Interviewer: The target is a gamma-glutamylcyclotransferase family protein from Pseudomonadota: MSHLIFVYGTLKQGFRNHHINHGERLPGVFHTVAALPLYVVGPNHLPWLVNAPGQGEPVAGELYRVDDAGLARMDELEQIERPDWYRRQPLQVRGEDGRVWDCEVYFGAASRLQLDPVHLGPLPAYTQAHAALRERALAAG

The starting design is a 63-residue minibinder: MSPERRRELARLVARYEALMRLLEAGVLTPEFREAFRAVRREIREIFLEETGNPDLAELYINH

Folding the sequences together gives this model.
């Protein structure tokens, strides 16, 4: 079975967890059709996209085709069984040619914003500069 | 943190890292999934007990 997954954080090409992402990347940059708020949260500076349409702005990311094993691997990495954490949910994204795609994304629970410090956001994208801040936090312990 | 607790944390982190390498290699058996989830819970419990904030565990468990 083939699945389309939109990634906006550390699963993106060139980011820390991309090696877990064994998917085939669809070419180009994709944006969420809805405006959605992307934050950076918690002691380890996690990218946190919240399912609150109409807040924030369209978020840039990448679209991957994965098989069932690839999907299960991402689910385990994102800890989707954990309360107040990531959940895989439907999303529409738009490619550079204007085509709209139905896919899934790991949304972070809105309740986490009340439990963790919010360092940044709403953001239009999670960038290498943001990842560098996360790497410093992880190194500092 | 007591020396005993520091040793326990070090063992759990080493186990987490070993399980993470299995995940990277594509291991997804029910036994693996249970062990992976359990080790993350145990590390979070140490930080809950020692600091009152189990989310500090996120600095140690790879993500």
């Amino acid at each position: 079975m083939s699945h389309l997954i939109f990634v906006y954080g550390t699963l993106k090409q060139g980011f820390r967890n991309h090696h877990i992402n064994h998917g085939e990347r669809l070419p180009g940059v994709f944006h969420t059709v809805a405006a959605l708020p992307l934050y950076v949260v918690g002691p380890n500076h996690l990218p946190w996209l919240v399912n609150a349409p109409g807040q924030g702005e369209p978020v840039a990311g990448e679209l991957y085709r994965v098989d069932d094993a690839g999907l299960a691997r991402m689910d385990e990495l994102e800890q989707i069984e954990r309360p107040d954490w990531y959940r895989r949910q439907p999303l529409q994204v738009r490619g550079e040619d204007g085509r709209v795609w139905d896919c899934e994304v790991y949304f972070g629970a809105a309740s986490r914003l009340q439990l963790d410090p919010v360092h940044l956001g709403p953001l239009p994208a999670y960038t290498q500069a943001h990842a560098a801040l996360r790497e410093r936090a992880l190194a500092a312990g | 943190m007591s020396p005993e607790r520091r040793r326990e944390l070090a063992r759990l982190v080493a186990r987490y890292e070993a399980l993470m390498r299995l995940l990277e290699a594509g291991v997804l058996t029910p036994e693996f999934r249970e062990a992976f989830r359990a080790v993350r819970r145990e590390i979070r419990e140490i930080f809950l007990e020692e600091t009152g904030n189990p989310d500090l565990a996120e600095l140690y468990i790879n993500h």

What does the site look like?

Designer: All structures and binding outcomes here are computed, with nothing measured. The binder's first helix lies against target Ile20 and Arg73, and its second points arginines at the target's acidic Glu76 and Glu81. Its third sets leucines against target Pro43 and acidic side chains against target Arg82.

Interviewer: What does Leu23Arg/Arg37Lys do to the binder?

Designer: That variant is predicted to bind far worse, with no reliable placement on the target. Binder Leu23 rests against target Arg73 and Glu76, while binder Arg37 forms salt bridges with target Glu76 and Glu81. A new arginine may repel Arg73, and lysine may span the acids less well.

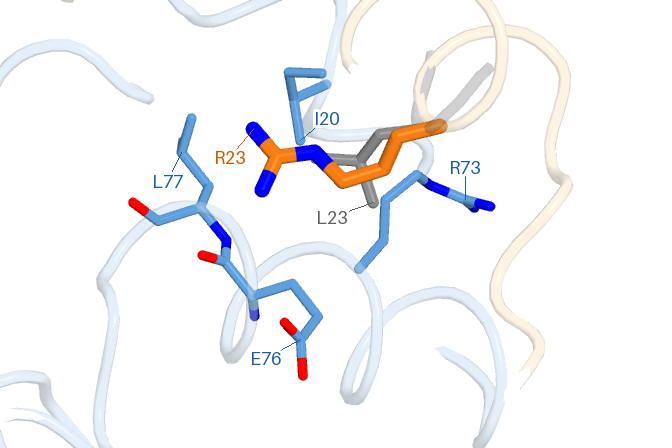
Leu23Arg is overlaid on the earlier pose near target Arg73 and Glu76, with the old side chain gray, the new orange and target residues blue. Throughout, dashed lines are the polar contacts of just the one model drawn; the description keeps to bonds found in a majority of the models.

Interviewer: And Leu28Arg/Leu56Ala/Glu58Tyr?

Designer: Predicted binding is worse, and the pose shifts. Arg28 and Ala56 only graze the target, where the leucines lay against its Ala69, Ala72, Arg73 and Pro43. Tyr58 hydrogen-bonds to target Gln79 and Arg82, but gives up glutamate's salt bridge to Arg82 and its contact with target Asn44 and Trp85.

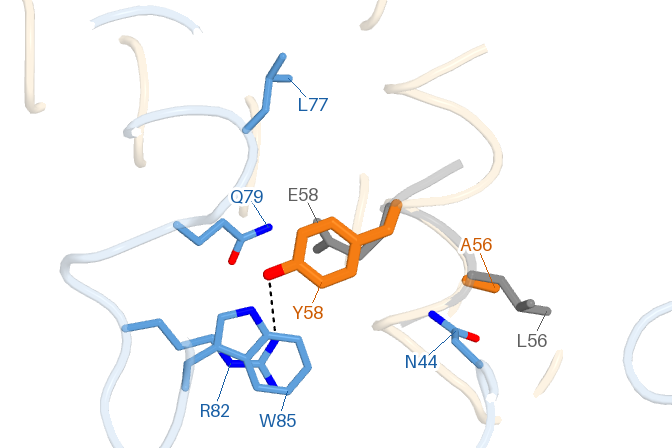
Glu58Tyr/Leu56Ala appears near target Asn44, Gln79 and Arg82, with the old binder overlaid on the new pose.

Interviewer: How about Arg37Lys/His63Leu?

Designer: It is predicted to bind worse. Lys37 keeps the positive charge but loses the salt bridges, suggesting that arginine's reach and broad tip matter. Leu63 bonds through its backbone to target Arg16, replacing histidine's contacts with target Asn17, Leu46 and Arg134.

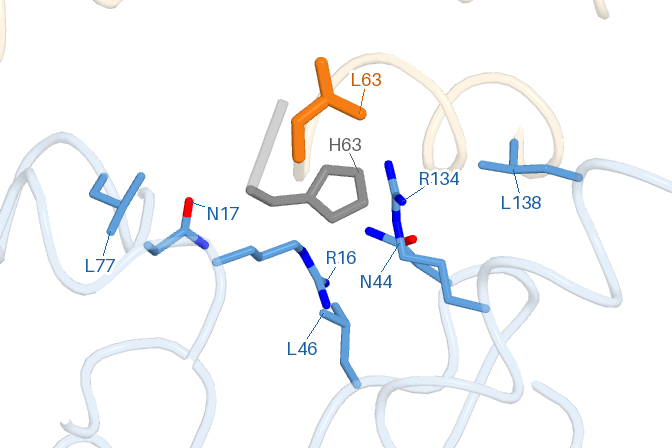
His63Leu is shown with target Arg16, Asn17, Leu46 and Arg134.

Interviewer: What happens with Glu24His/Arg44Asp?

Designer: Modelled binding is far worse, and no dependable pose emerges. In the starting design, Glu24 hydrogen-bonds to target His19, and Arg44 to target Gln79. Aspartate might seem a better neighbor for target Arg82, but it may be too short to replace arginine's contacts.

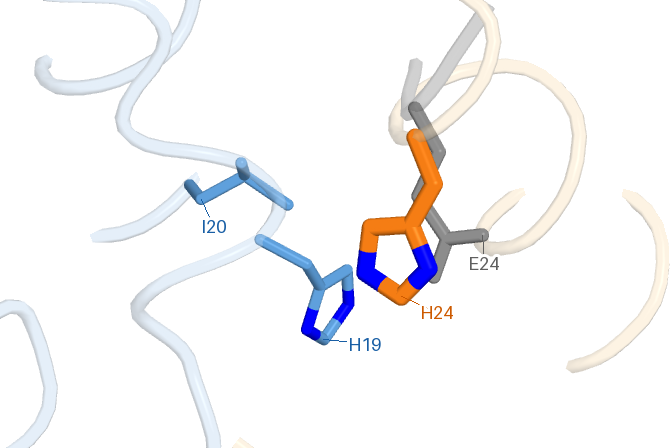
Glu24His is shown beside target His19 and Ile20.

Interviewer: And Glu58Lys/Asn62Leu?

Designer: This pair is expected to bind far worse, with its placement uncertain. Binder Asn62 only brushes target Arg16, so I suspect the charge reversal at 58, which puts a positive group where glutamate paired with target Arg82.

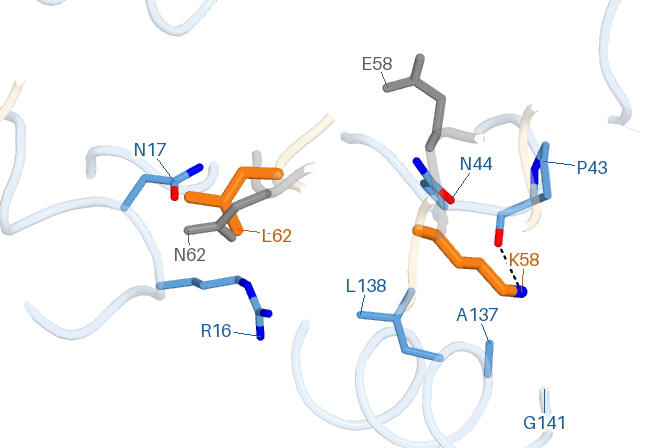
Glu58Lys/Asn62Leu appears with target Arg16, Pro43 and Asn44.

Interviewer: What about Leu23Ile/Arg40Gln?

Designer: The prediction is far worse binding, without a trustworthy pose. Binder Arg40 hydrogen-bonds to the backbone of target Glu76 and forms a salt bridge with target Glu81, which neutral glutamine cannot do. Isoleucine branches closer to the backbone than leucine and may fit less well.

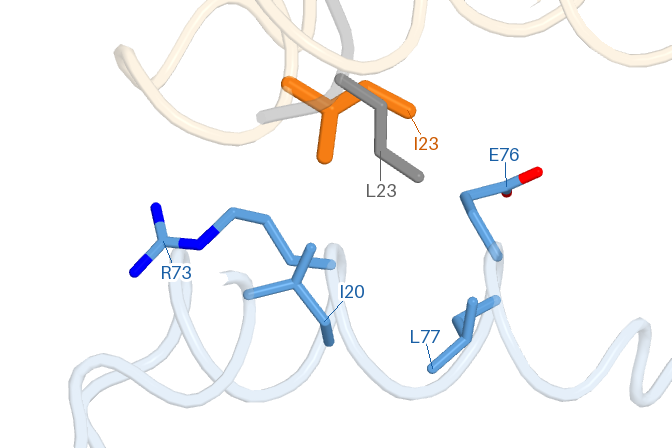
Leu23Ile is shown among target Ile20, Arg73, Glu76 and Leu77.

Interviewer: How does Glu24Ala/Asp55Ser fare?

Designer: It is predicted to bind better and replaces the starting design as the current lead. Binder Asp55 had salt bridges to target Arg82 and Arg112, but sat near the target's negative Asp116. Ser55 hydrogen-bonds to Asp116 and touches target Pro43, plausibly turning repulsion into attraction. Ala24 trades the bond to target His19 for a backbone bond to target His22. Binder Phe36 also gains contact with target Glu76, and binder Arg40 a salt bridge to it. Either swap could be responsible.

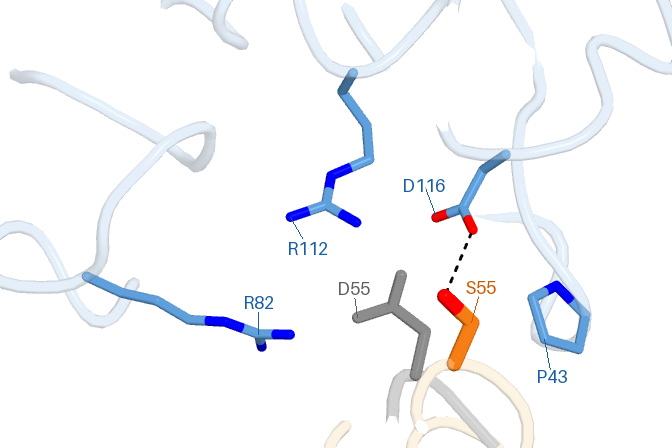
Asp55Ser is shown with target Pro43, Arg82, Arg112 and Asp116.

Interviewer: With those carried forward, what does Leu23Lys/Arg44Lys do?

Designer: Predicted binding becomes far worse, leaving no credible pose. In the current lead, Leu23 nestles among target Ile20, Arg73, Glu76 and Leu77, a partly greasy patch that probably disfavors a charged tip. Lys44 may also fail to reproduce arginine's packing against target Arg82.

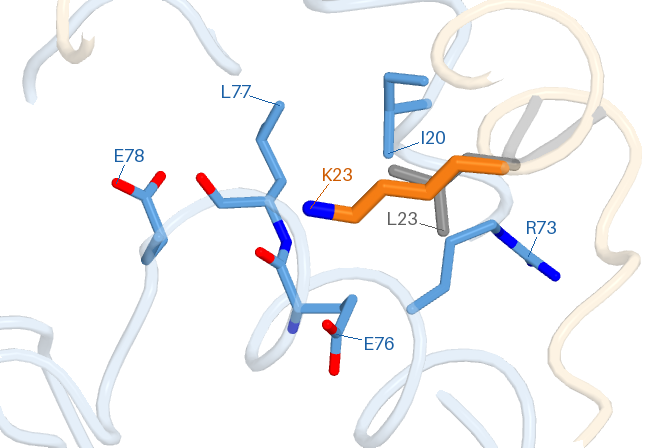
Leu23Lys is overlaid on the earlier pose near target Ile20, Arg73 and Leu77.

Interviewer: And Leu56Phe/Leu59Glu/His63Asn?

Designer: That is modelled to bind worse. Phe56 keeps leucine's contact with target Pro43. Binder Leu59 touched target Pro43, Asn44, Ala137 and Leu138, but glutamate retains only Pro43, suggesting that charge suits this largely nonpolar surface poorly. Asn63 bonds through its backbone to target Asn44 instead of Arg16 and Asn17, and binder Arg40 loses its salt bridges.

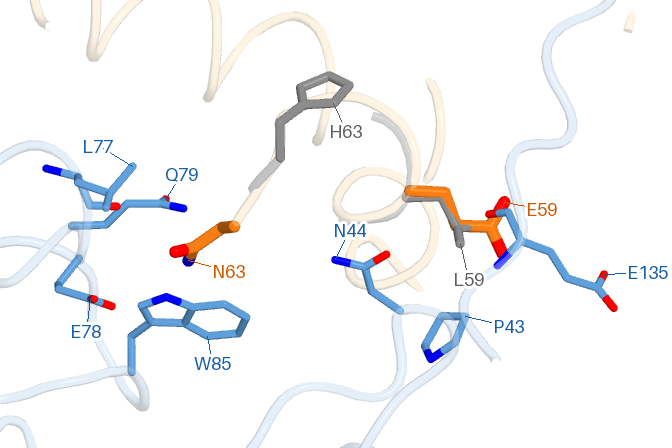
His63Asn/Leu59Glu appears near target Pro43 and Asn44, with the old binder overlaid on the new pose.

Interviewer: What comes of Leu23Lys/Phe36Leu/Glu58Ser?

Designer: Far worse predicted binding, with the pose unresolved. Besides putting a charge at 23, it shrinks the binder side chain at 36 that leans on target Glu76. Serine also cannot supply glutamate's salt bridge to target Arg82. Any of these could contribute.

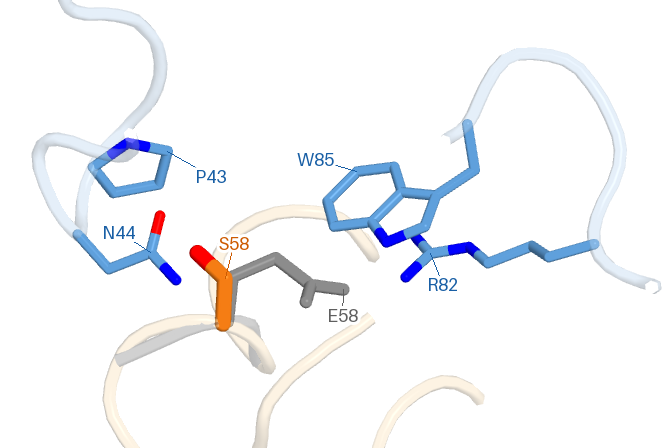
Glu58Ser is overlaid on the earlier pose near target Asn44, Arg82 and Trp85.

Interviewer: And Leu23Ala/Leu59Ile?

Designer: It is predicted to bind far worse and cannot be placed reliably. Both swaps stay nonpolar, so size and shape probably matter. Alanine has less reach toward target Ile20 and Leu77, and isoleucine presents a different outline to target Pro43 and Leu138.

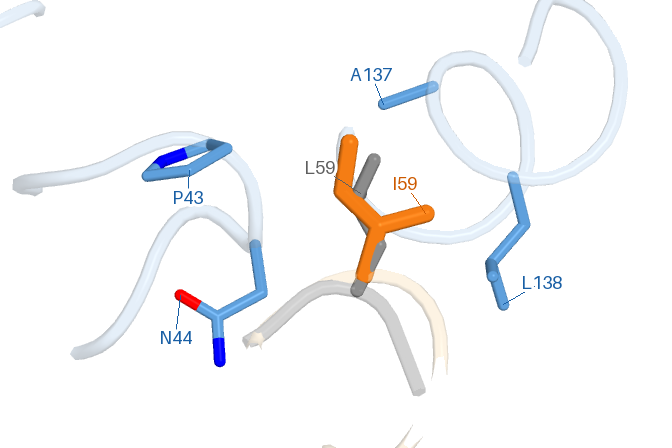
Leu59Ile is overlaid on the earlier pose near target Pro43 and Leu138.

Interviewer: What about Arg44Lys/Leu59Ile/His63Gln?

Designer: Computed binding is far worse. Lys44 stays near the like charge of target Arg82 but no longer packs against it. Ile59 keeps target Pro43 and Leu138 while losing Asn44, Ala137 and Arg134. Gln63 preserves the backbone bonds to target Arg16 and Asn17, so the other swaps seem likelier causes.

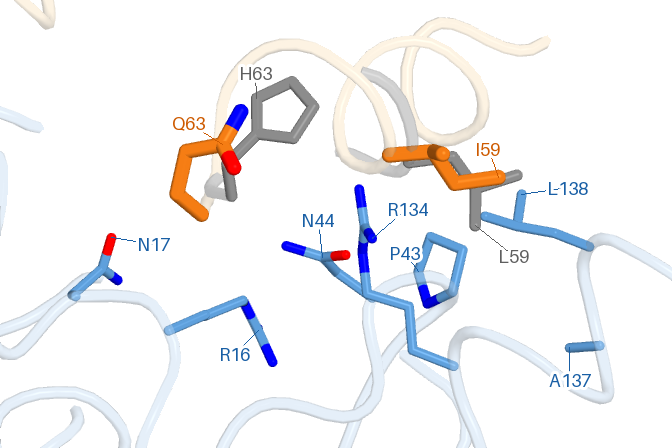
Leu59Ile/His63Gln appears with target Arg16, Asn17, Pro43 and Leu138.

Interviewer: How does Leu23Lys/Arg40Gln/Glu58Arg compare?

Designer: It is expected to bind far worse than the current lead, with no settled pose. Alongside the loss of binder Leu23, it plausibly spoils the charge matching: Gln40 removes a positive charge facing target Glu76 and Glu81, while Arg58 adds one facing target Arg82.

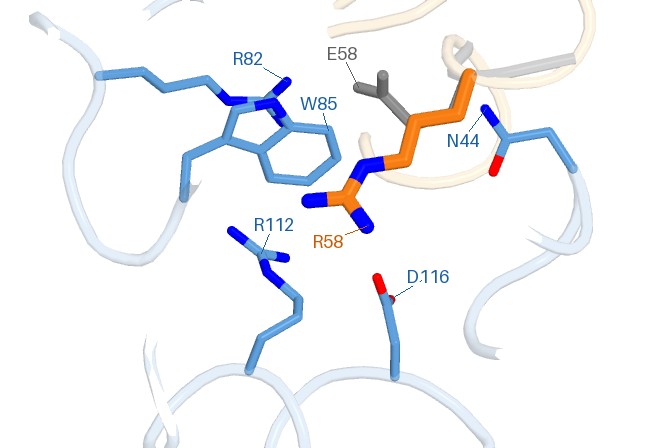
Glu58Arg is overlaid on the earlier pose near target Arg82 and Trp85.

Interviewer: And Leu23Ile/Ser55His?

Designer: Binding is predicted to be far worse. Of leucine's target partners, Ile23 keeps only Arg73. His55 loses serine's hydrogen bond to target Asp116 and merely skims the surface, while binder Glu58 stops packing against target Asn44 and Trp85. Histidine may be too bulky here, though both swaps shed contacts.

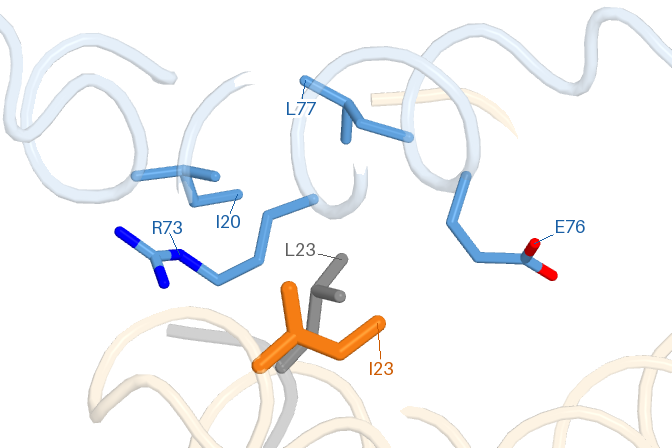
Leu23Ile is drawn with target Ile20, Arg73, Glu76 and Leu77.

Interviewer: What does Thr51Phe/Asn62Phe/His63Ile give?

Designer: A variant predicted to bind worse. Binder position 51 has no stable target contact either way. Phe62 touches target Leu138, but loses asparagine's contact with target Leu46 and hydrogen bond to Gln79. Ile63 bonds through its backbone to target Arg134 instead of Arg16 and Asn17. The greasier tail apparently does not repay those losses.

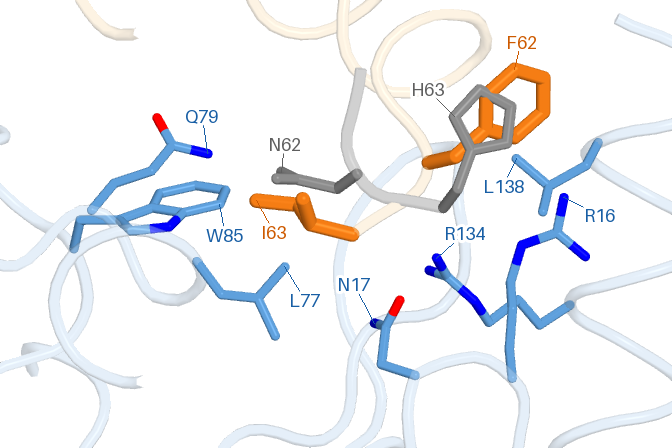
His63Ile/Asn62Phe appears with target Arg16, Gln79, Arg134 and Leu138.

Interviewer: And Arg6Glu/Phe32Gln/Arg33Lys?

Designer: This variant is predicted to bind better and becomes the current lead. The contacts do not explain why. Binder positions 6 and 32 make no lasting contact before or after, and Lys33 still touches target Glu76 but lacks arginine's salt bridge. Binder Val27 gains target Ala69, while binder Leu23 and Leu28 lose some packing.

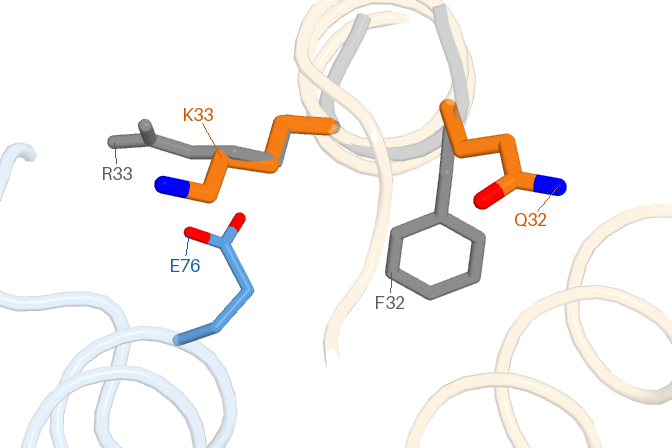
Arg33Lys/Phe32Gln is shown with target Glu76.

Interviewer: On that background, what about Arg37Leu/Glu58Ile?

Designer: Modelled binding is far worse, with no convincing pose. Nonpolar side chains cannot replace the salt bridges from binder Arg37 to target Glu76 and Glu81, or from binder Glu58 to target Arg82, which probably accounts for the drop.

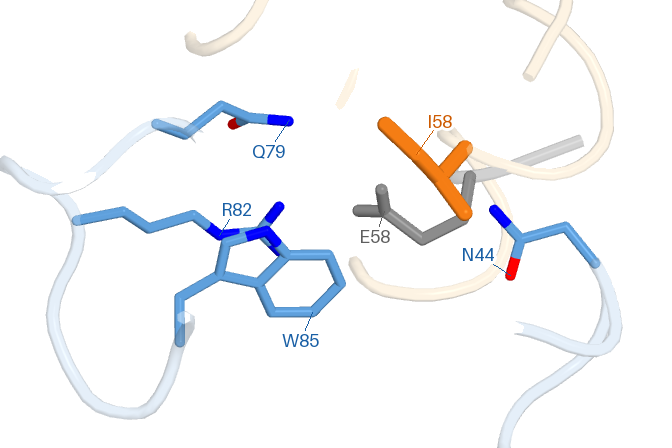
Glu58Ile is overlaid on the earlier pose near target Asn44, Arg82 and Trp85.

Interviewer: And Leu23Tyr/Ala24Lys?

Designer: It is predicted to bind far worse, and its placement is unclear. Tyrosine may be too large for leucine's spot against target Arg73, Glu76 and Leu77. Binder Ala24 bonds to target His22 through its backbone, so lysine's part is harder to judge.

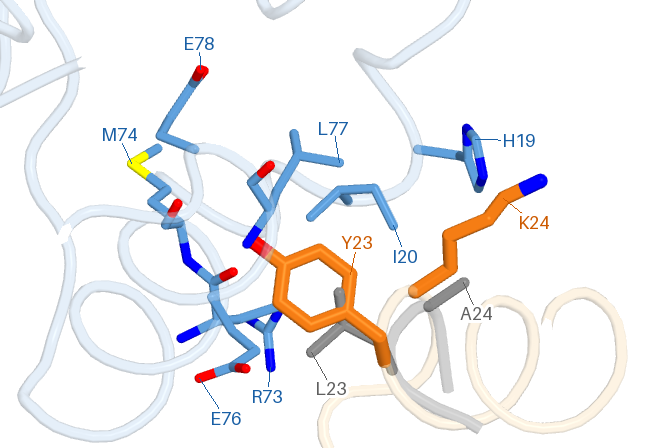
Ala24Lys/Leu23Tyr is overlaid on the earlier pose near target His19, Arg73 and Leu77.

Interviewer: What happens with Phe36Leu/Arg44Pro?

Designer: Far worse binding is predicted. Leu36 scarcely reaches target Glu76, where phenylalanine rested. Pro44 loses arginine's hydrogen bond to target Gln79 and its packing against target Arg82. Proline may also distort the second helix, which could explain why binder Met20 and Leu23 both lose target Leu77.

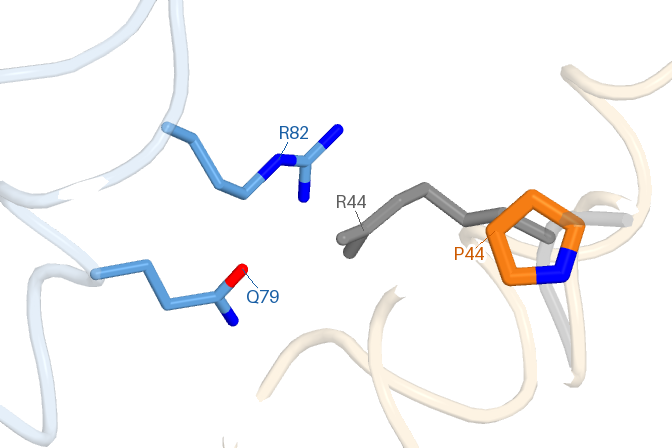
Arg44Pro is shown beside target Gln79 and Arg82.

Interviewer: Which design is best overall?

Designer: The one carrying Arg6Glu/Glu24Ala/Phe32Gln/Arg33Lys/Asp55Ser, which has a confidently modelled interface and is predicted to bind far better than the start: MSPERERELARLVARYEALMRLLAAGVLTPEQKEAFRAVRREIREIFLEETGNPSLAELYINH

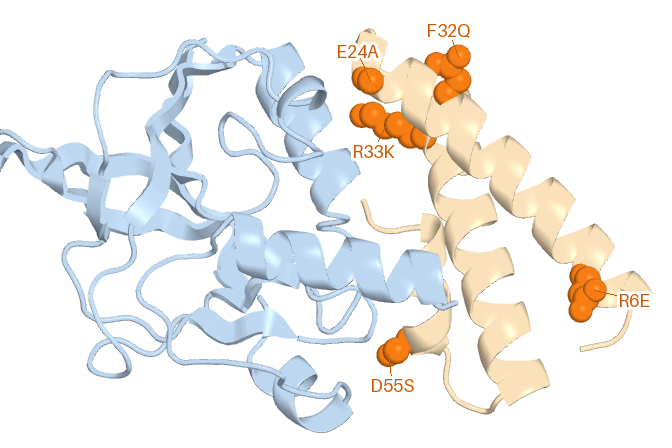
The whole final complex shows the target in pale blue and the binder in pale orange, with side chains that differ from the start as orange spheres.

Interviewer: So what does this target want from a binder?

Designer: The swaps always come in groups, so each position's role is an inference. The predictions favor matched charges: binder Arg37 and Arg40 facing target Glu76 and Glu81, and binder Glu58 facing target Arg82. They also favor keeping binder Arg44, which reaches target Gln79 despite the like charge nearby.

Around those, they favor closely fitted nonpolar side chains: binder Met20 and Leu23 against target Leu77, Phe36 against target Glu76, and Leu56 and Leu59 against target Pro43. A small, neutral hydrogen-bonding residue seems to suit binder position 55 beside target Asp116, and the polar Asn62 and His63 suit the tail.

They argue against removing or reversing the charges at binder positions 37, 40 and 58, putting charge at 23 or 59, and placing proline in the second helix. Even mild-looking swaps, leucine to isoleucine at 23 or 59 and arginine to lysine at 37 or 44, appear only in variants predicted to bind worse.